A binder for this site on a PRC domain containing protein faces a mixed chemical problem. A loop presents proline, tryptophan and leucine, which call for nonpolar cover, while the neighboring strands carry charged side chains that are costly to take out of water unless they find polar partners.

The target sequence is: MNERVNIWEFRDTAGHTAGTDLIGFHVEAIDGPVGRIDKLSEEVGARYLVVDTGPWFLGRRVLLPAYTVIRIEIGEQKVYVDRSKDDIKRGPGLGEDGSNDVTADLRDRYGLYYDPFYGGRIF

The starting binder, a nanobody of 117 residues, is: EVQLVESGGGLVQPGGSLTLSCAASGFTISDYDMAWYRQAPGKKRELVAFIYINGITDYMDSVKGRFTISRDNAKNSVYLQMNSLRAEDTAVYYCAAPRPGSSEFSWGQGTLVTVSS

Predicted complex (target, then binder):
């Protein structure tokens, strides 16, 4: 039985403290900036960021499961993730204007997309 | 009313330089991300450079090291300094401001840059 990563939880090494307000922090992909955190979920089993991409992705909002975060730098107000810009663009979409909430069905689609990056094996 | 007005386009030889300006009215640019896009004939509009509210910038790969985006809050203006221009840079250049919390953008009318010997 292989150990499974829960993509909906922050890594221990990310330096996240529960309750820390990350709204407004900028997100850095491995190949450059991708926007600002617009929403943060700290619900157990459903931790994620919603990023307002601004010019980079035409104002679309994207969801990043908490496990994508490798480092939080409070002094810089930045969050670093281990995905490329292309990885993020290829993920499932949120609603057209971001008005729809993140539903359990939407989280399941994000799980199908992101789990392979971290789970190792496909069963 | 929100307006963005581009200027500074023109005809320039390869290797030359131009500075594009974007004057904003009806809003304060320091509260917005700002960007330059371009569209060449027969091609889709593409992002050239952007500057987030906090000053973080990025550029498309083909212009890195040659183009510089900046803003002047006192003049409510955004600039694109274009150096080492190439024929491939020929396009209409547009200034844009995404609205906070929205996928809608405010766009200028564009300024033509032609790089030709």
């Amino acid at each position: 039985m292989n150990e499974r990563v829960n993509i909906w939880e922050f890594r221990d090494t990310a330096g996240h403290t529960a309750g820390t307000d990350l709204i407004g922090f900028h997100v850095e992909a491995i190949d450059g900036p991708v926007g600002r955190i617009d929403k943060l979920s700290e619900e157990v089993g459903a931790r994620y960021l919603v990023v307002d991409t601004g010019p980079w992705f035409l104002g679309r909002r994207v969801l990043l499961p908490a496990y994508t975060v490798i480092r939080i730098e409070i002094g810089e107000q930045k969050v670093y993730v281990d995905r490329s810009k292309d990885d993020i663009k290829r993920g499932p979409g949120l609603g057209e204007d971001g008005s729809n909430d993140v539903t359990a069905d939407l989280r399941d689609r994000y799980g199908l997309y992101y789990d392979p990056f971290y789970g190792g094996r496909i069963f | 009313e929100v307006q963005l007005v581009e200027s500074g386009g023109g005809l320039v030889q390869p290797g030359g330089s131009l500075t594009l300006s974007c004057a904003a009215s009806g809003f304060t640019i320091s509260d917005y991300d700002m960007a330059w896009y371009r569209q060449a004939p027969g091609k889709k509009r593409e992002l050239v450079a952007f500057i987030y509210i906090n000053g973080i910038t990025d550029y498309m790969d083909s212009v890195k090291g040659r183009f510089t985006i900046s803003r002047d809050n006192a003049k409510n203006s955004v600039y694109l300094q274009m150096n080492s221009l190439r024929a491939e840079d020929t396009a209409v250049y547009y200034c844009a401001a995404p609205r906070p919390g929205s996928s809608e953008f405010s766009w200028g009318q564009g300024t033509l840059v032609t790089v030709s010997s």

All structures here are predicted, and each outcome comes from a computed assessment of the interface, with no experiment behind it. Residues are numbered sequentially along each chain, without an antibody numbering scheme.

In the starting model, target Pro55 is surrounded by binder residues, including Tyr37, Phe50, Pro98 and Phe105. Beside this cluster, binder Asp33 forms a salt bridge with target Arg36, and binder Asp58 forms one with target Lys85. Each trial applies swaps to the reference, meaning the best binder so far, and is judged against it.

## Trial 1: Position 102

The swap of Ser102 to Asp, in CDR3, is computed to be strongly unfavorable. The serine only grazes target Gly59, yet with aspartate the binder has no reliable placement. A charge may be poorly tolerated here, but so faint a contact does not explain the loss.

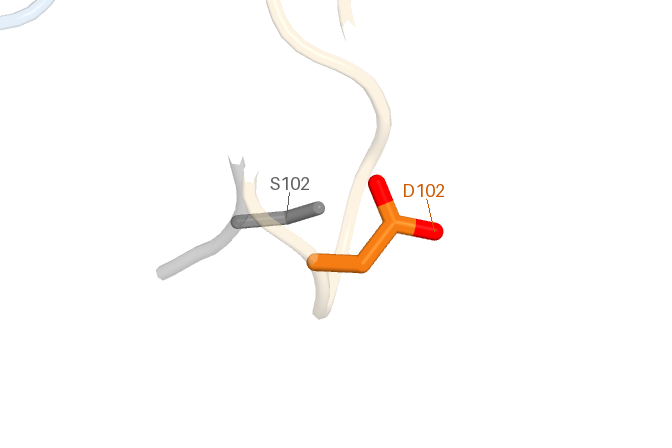
Ser102 to Asp, old side chain gray and new orange; target residues, blue in close-ups, are too distant to appear here. Here and below, any dashes link polar atoms that lie close in one sampled model; some don't hold up in repeat predictions, and the text doesn't count them.

## Trial 2: Position 102

With Ser102 to Trp, the design is predicted to bind far worse. A bulky ring replaces the small side chain near target Gly59, and again no dependable pose emerges. Since both an acid and an aromatic fare badly, charge alone is an unlikely explanation.

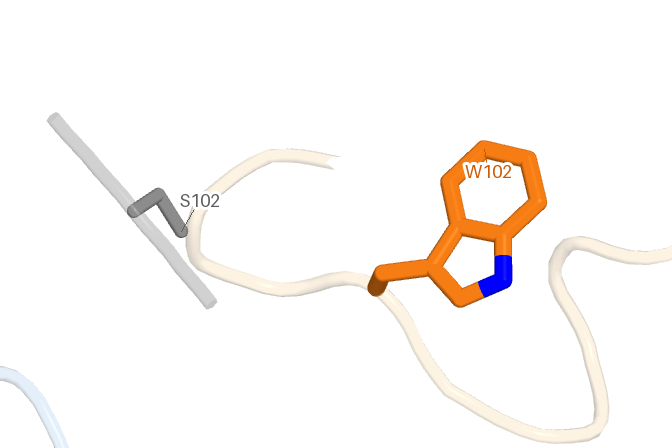
Ser102 to Trp, laid onto the reference pose, with no target residue near enough to draw.

## Trial 3: Positions 50 and 102

Combining Phe50 to Tyr with Ser102 to Ala gives a much poorer predicted binder. In the reference, Phe50 of CDR2 rests against target Pro33, Pro55 and Trp56, nonpolar surroundings that might not suit a hydroxyl. The variant's placement is uncertain, however, and either swap could be responsible.

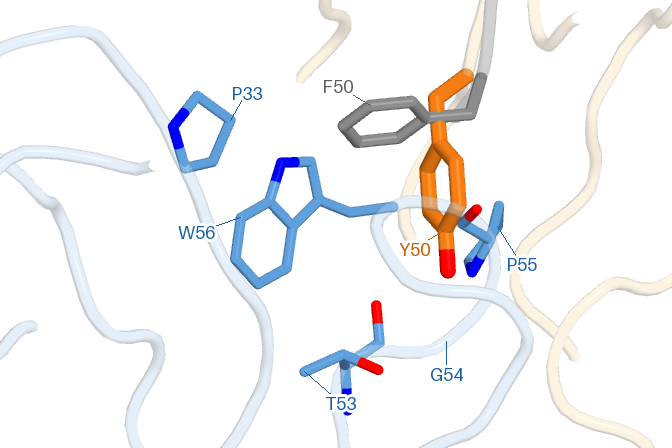
Phe50 to Tyr, laid onto the reference pose near target Pro33, Pro55 and Trp56.

## Trial 4: Positions 102 and 105

Ser102 to Met together with Phe105 to Tyr is far inferior by the score. Phe105, in CDR3, covers target Pro55 and Leu58 in the reference. The variant yields no trustworthy contacts, and the cost of a longer residue at 102 cannot be separated from that of a more polar ring at 105. The starting design remains the reference.

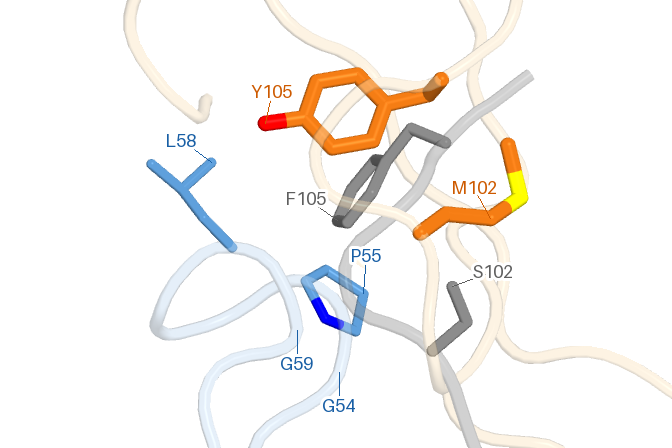
Ser102 to Met and Phe105 to Tyr, laid onto the reference pose near target Pro55, Leu58 and Gly59.

## Trial 5: Positions 50 and 98

Phe50 to Ile with Pro98 to Tyr is computed to be strongly favorable, and both swaps enter the reference. Pro98, in CDR3, lies against target Gly54 and Pro55. Tyrosine keeps those contacts, extends to target Asp52 and Gly59, and hydrogen bonds to target Asp52 and Arg61. Binder Pro100 also comes to rest on target Arg36.

Ile50 retains target Pro55 and Trp56 but loses Pro33, while binder Leu47 and Tyr52 give up contacts with target Pro55 and Gly35, respectively. Tyrosine plausibly suits this spot, with a ring for the loop and a hydroxyl for the charged residues, but this trial alone cannot divide the credit.

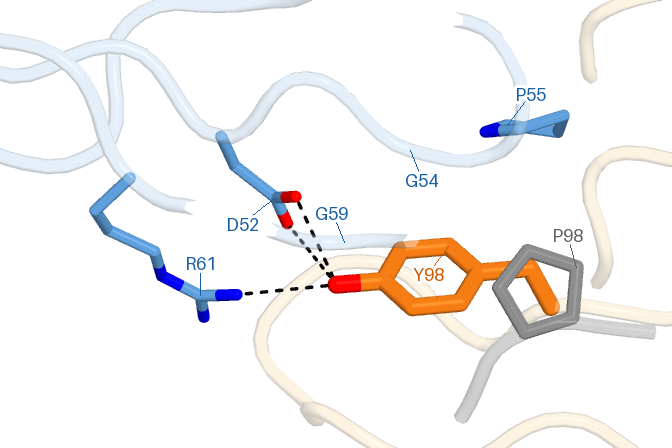
Pro98 to Tyr, with target Asp52, Gly54, Pro55, Gly59 and Arg61.

## Trial 6: Position 105

Changing Phe105 to Gln makes a poorer predicted binder. The phenyl ring lies on target Pro55 and Leu58, whereas glutamine only brushes the leucine. A flexible, polar side chain probably covers this hydrocarbon patch less well, and a new contact between binder Ile56 and target Lys78 does not compensate.

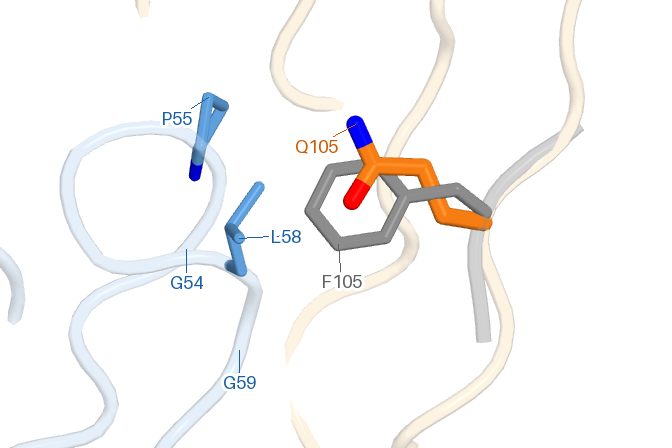
Phe105 to Gln, with target Gly54, Pro55, Leu58 and Gly59.

## Trial 7: Positions 58 and 98

The variant carrying Asp58 to Gln and Tyr98 to Gln is predicted to bind much worse. It lacks both the CDR2 charge that pairs with target Lys85 and the phenol that reaches target Asp52 and Arg61. Either loss could matter, and the pose is too uncertain to show what the glutamines do.

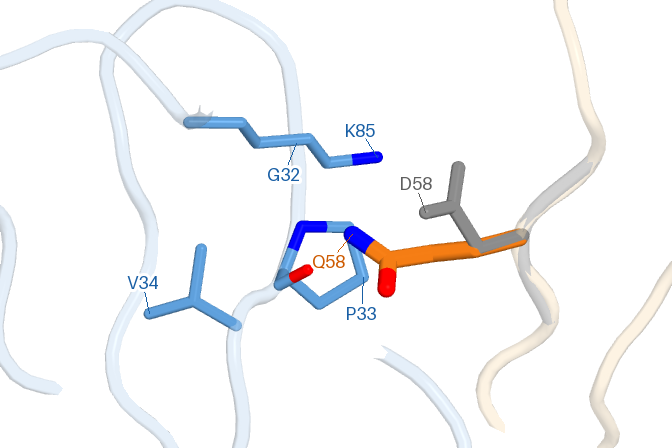
Asp58 to Gln, laid onto the reference pose near target Pro33 and Lys85.

## Trial 8: Positions 98 and 105

Tyr98 to Leu with Phe105 to Tyr is computed to be highly unfavorable, leaving no well-defined binding mode. Leucine cannot supply the side-chain hydrogen bonds to target Asp52 and Arg61, and Tyr105 would add polarity near target Pro55 and Leu58. As in trial 4, the effect of Tyr105 is entangled with another swap.

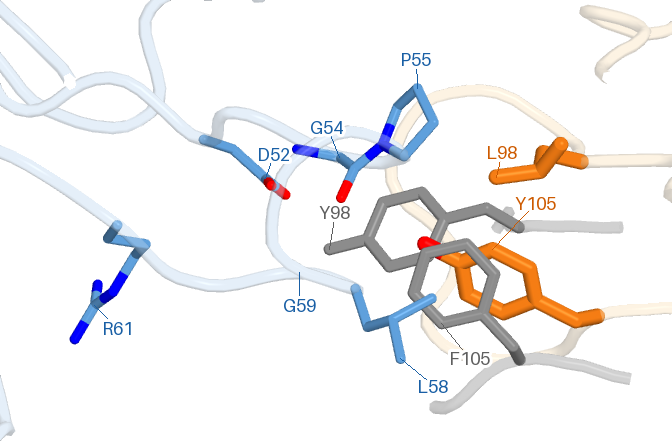
Tyr98 to Leu and Phe105 to Tyr, with target Asp52, Pro55, Leu58 and Arg61.

## Trial 9: Position 50

Returning Ile50 to Phe gives a better predicted binder, which becomes the reference. The ring regains target Pro33 and keeps Pro55, though it no longer meets Trp56. Binder Tyr52 recovers its hydrogen bond to the backbone of target Gly35, while Tyr98 slips off target Pro55. A broad ring seems to span the two prolines better than a branched chain does.

This design differs from the start only by Pro98 to Tyr, so the large gain over the start can now be assigned to that swap.

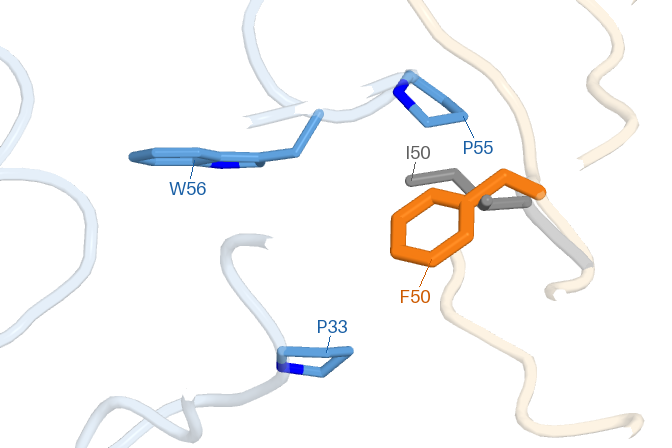
Ile50 to Phe, with target Pro33, Pro55 and Trp56.

## Trial 10: Position 53

Ile53 to Thr, in CDR2, is computed to be about neutral and is not kept. A glancing contact with target Arg36 becomes a hydrogen bond. That bond may merely replace ones that both groups would otherwise make with water.

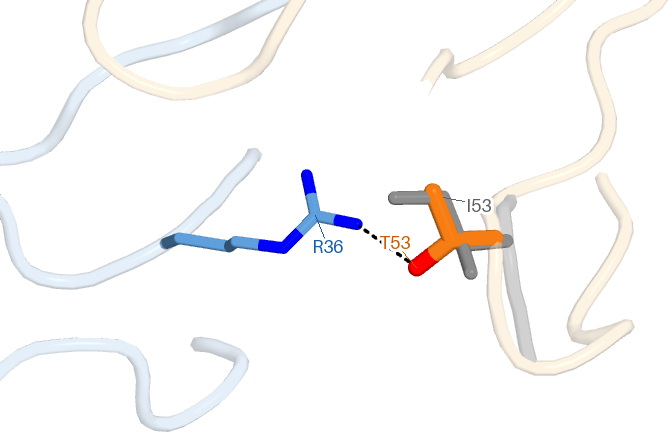
Ile53 to Thr, with target Arg36.

## Trial 11: Position 52

The swap of Tyr52 to Asn is inferior by the score. This CDR2 tyrosine leans on target His26 and Pro33 and bonds to the backbone of target Gly35, whereas asparagine only skims target His26 and Arg36. Neighboring binder residues Asn54 and Ile56 pick up contacts in the same area, so lost packing may not be the whole cause.

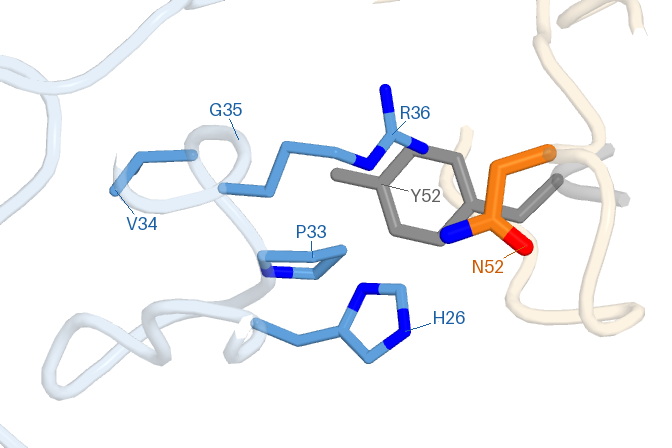
Tyr52 to Asn, with target His26, Pro33, Gly35 and Arg36.

## Trial 12: Positions 100 and 101

With Pro100 to Tyr and Gly101 to Asp, the nanobody is predicted to bind worse. Tyr100 keeps the contact with target Arg36 and adds Asp52. However, the backbone hydrogen bonds from binder Gly101 to target Asp52 and Arg61 vanish, and binder Tyr98 and Ser102 lose their bonds to that arginine. Proline and glycine both strongly influence backbone shape, so either swap may distort CDR3. The new acid could also be repelled by target Asp52.

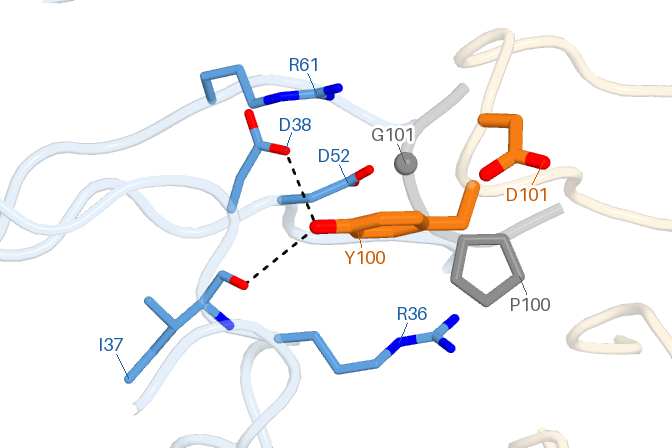
Pro100 to Tyr and Gly101 to Asp, with target Arg36, Asp38, Asp52 and Arg61.

## Trial 13: Positions 58 and 105

Pairing Asp58 to Gln with Phe105 to Leu produces a far poorer predicted binder. Gln58 still touches target Pro33 but has no salt bridge to target Lys85. Leu105 holds target Leu58 and lets go of Pro55. Two separate parts of the interface change at once, leaving each one's share unresolved.

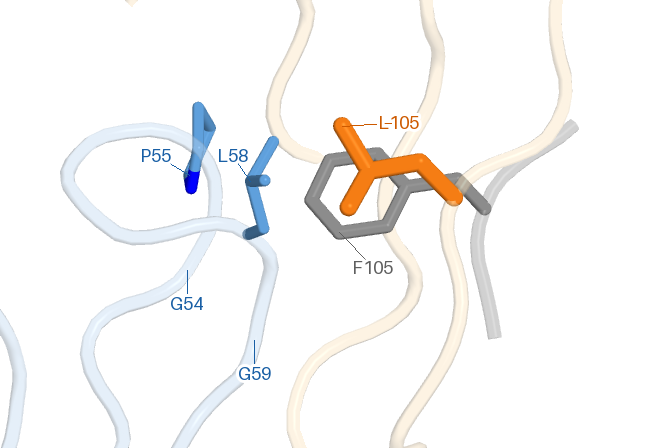
Phe105 to Leu, with target Gly54, Pro55, Leu58 and Gly59.

## Trial 14: Positions 33 and 54

Asp33 to Ala, in CDR1, combined with Asn54 to Gly, in CDR2, is computed to be unfavorable. Alanine stays against target Pro55 but cannot pair with target Arg36, and glycine drops the hydrogen bond to target His26. Binder Tyr52 also loses its bond to target Gly35. These polar links appear useful collectively, though none is tested alone here.

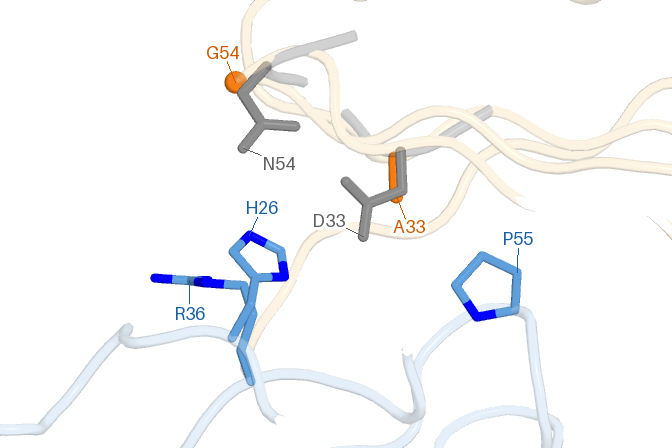
Asp33 to Ala and Asn54 to Gly, with target His26, Arg36 and Pro55.

## Trial 15: Positions 58 and 105

Asp58 to Gly with Phe105 to Leu is roughly level by the score, and the reference stands. Glycine abandons target Pro33 and Lys85, and Leu105 again reaches only target Leu58. Meanwhile, binder Tyr52 trades target Pro33 for Gly35 and Pro55 and gains a hydrogen bond to the backbone of target Thr53, which may compensate.

This variant differs from that of trial 13 only at position 58, and both lack the salt bridge. The earlier large penalty therefore seems tied to glutamine in this setting, beyond any loss of charge.

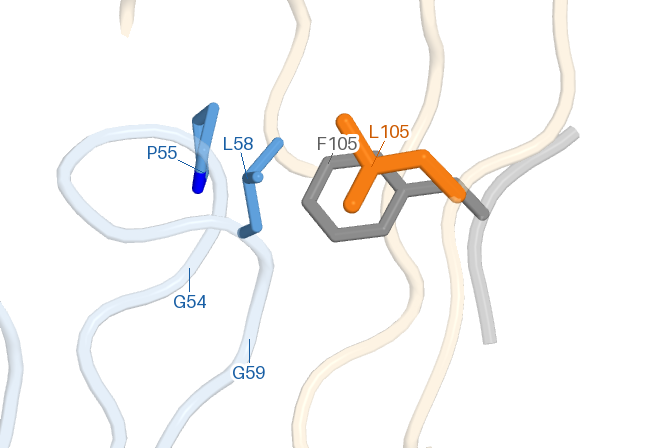
Phe105 to Leu in the Gly58 variant, with target Pro55 and Leu58.

## Trial 16: Position 52

After the swap of Tyr52 to Phe, predicted binding is essentially unchanged, so tyrosine stays. Phenylalanine keeps target His26 but loses Pro33 and the bond to the Gly35 backbone, while binder Asn54 and Ile56 settle against the histidine. The hydroxyl appears dispensable here.

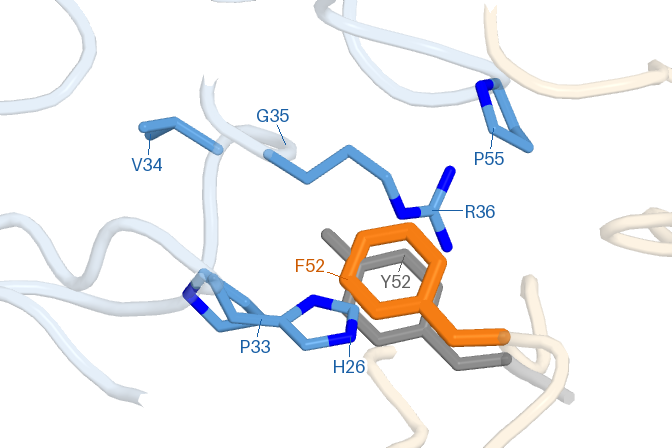
Tyr52 to Phe, with target His26, Pro33, Gly35 and Pro55.

## Trial 17: Position 52

Tyr52 to Val yields a comparable predicted binder and is not carried forward. Valine makes only light contact with target His26 and Arg36, and its neighbors fill in just as they do for asparagine. The contacts thus do not explain why asparagine fares worse. One possibility is that the position prefers some hydrophobic character, which tyrosine, phenylalanine and valine share.

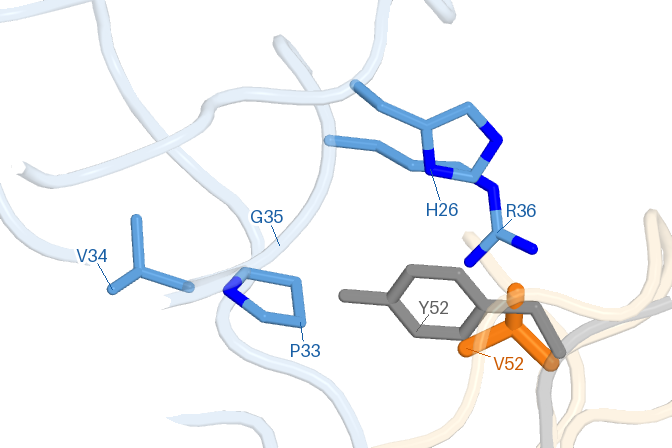
Tyr52 to Val, with target His26, Pro33, Gly35 and Arg36.

## Trial 18: Positions 33 and 98

Asp33 to Glu with Tyr98 to Phe is predicted to bind far worse. Glutamate preserves the salt bridge to target Arg36 and the contact with Pro55. Phe98 lies on target Gly54, Pro55 and Leu58 without bonding to Asp52 or Arg61. Binder Ser102 also loses target Arg61, and Phe105 loses target Pro55. The contacts point to the missing hydroxyl, although a cost from the longer acid cannot be excluded.

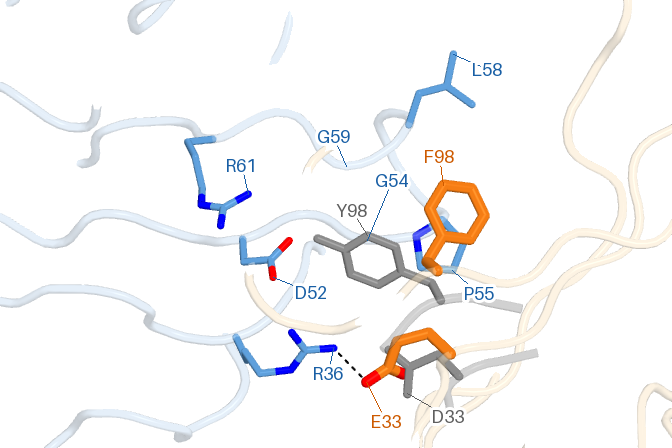
Asp33 to Glu and Tyr98 to Phe, with target Arg36, Asp52, Pro55 and Arg61.

## The resulting design

The best design is the reference from trial 9: EVQLVESGGGLVQPGGSLTLSCAASGFTISDYDMAWYRQAPGKKRELVAFIYINGITDYMDSVKGRFTISRDNAKNSVYLQMNSLRAEDTAVYYCAAYRPGSSEFSWGQGTLVTVSS

Its only net swap is Pro98 to Tyr. It is a far better predicted binder than the start, with an interface modelled at moderate confidence.

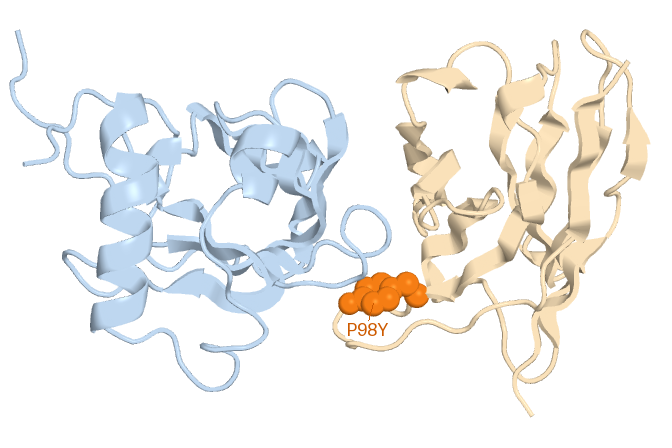
The final complex, target pale blue and binder pale orange, with the side chain from Pro98 to Tyr as orange spheres.

## What the target wants

The predictions favor, above all, a tyrosine at binder position 98, whose ring covers the target loop while its hydroxyl meets target Asp52 and Arg61. They also favor keeping Pro100, Gly101 and Ser102, a CDR3 stretch whose backbone bonds to the same charged pair. Around target Pro55 they favor nonpolar cover: phenylalanine over isoleucine at binder position 50, and phenylalanine at 105, where leucine is tolerated in one combination. Binder Asp33 and Asn54, tested jointly, appear to be useful partners for target Arg36 and His26.

There is more latitude at binder position 52 (tyrosine, phenylalanine or valine), at 53 (isoleucine or threonine) and at 58 (aspartate, or glycine alongside Leu105). The predictions disfavor aspartate or tryptophan at 102, glutamine at 105 and asparagine at 52. On the weaker evidence of paired swaps, they also argue against glutamine at 58, tyrosine at 50 or 105, and replacing Tyr98.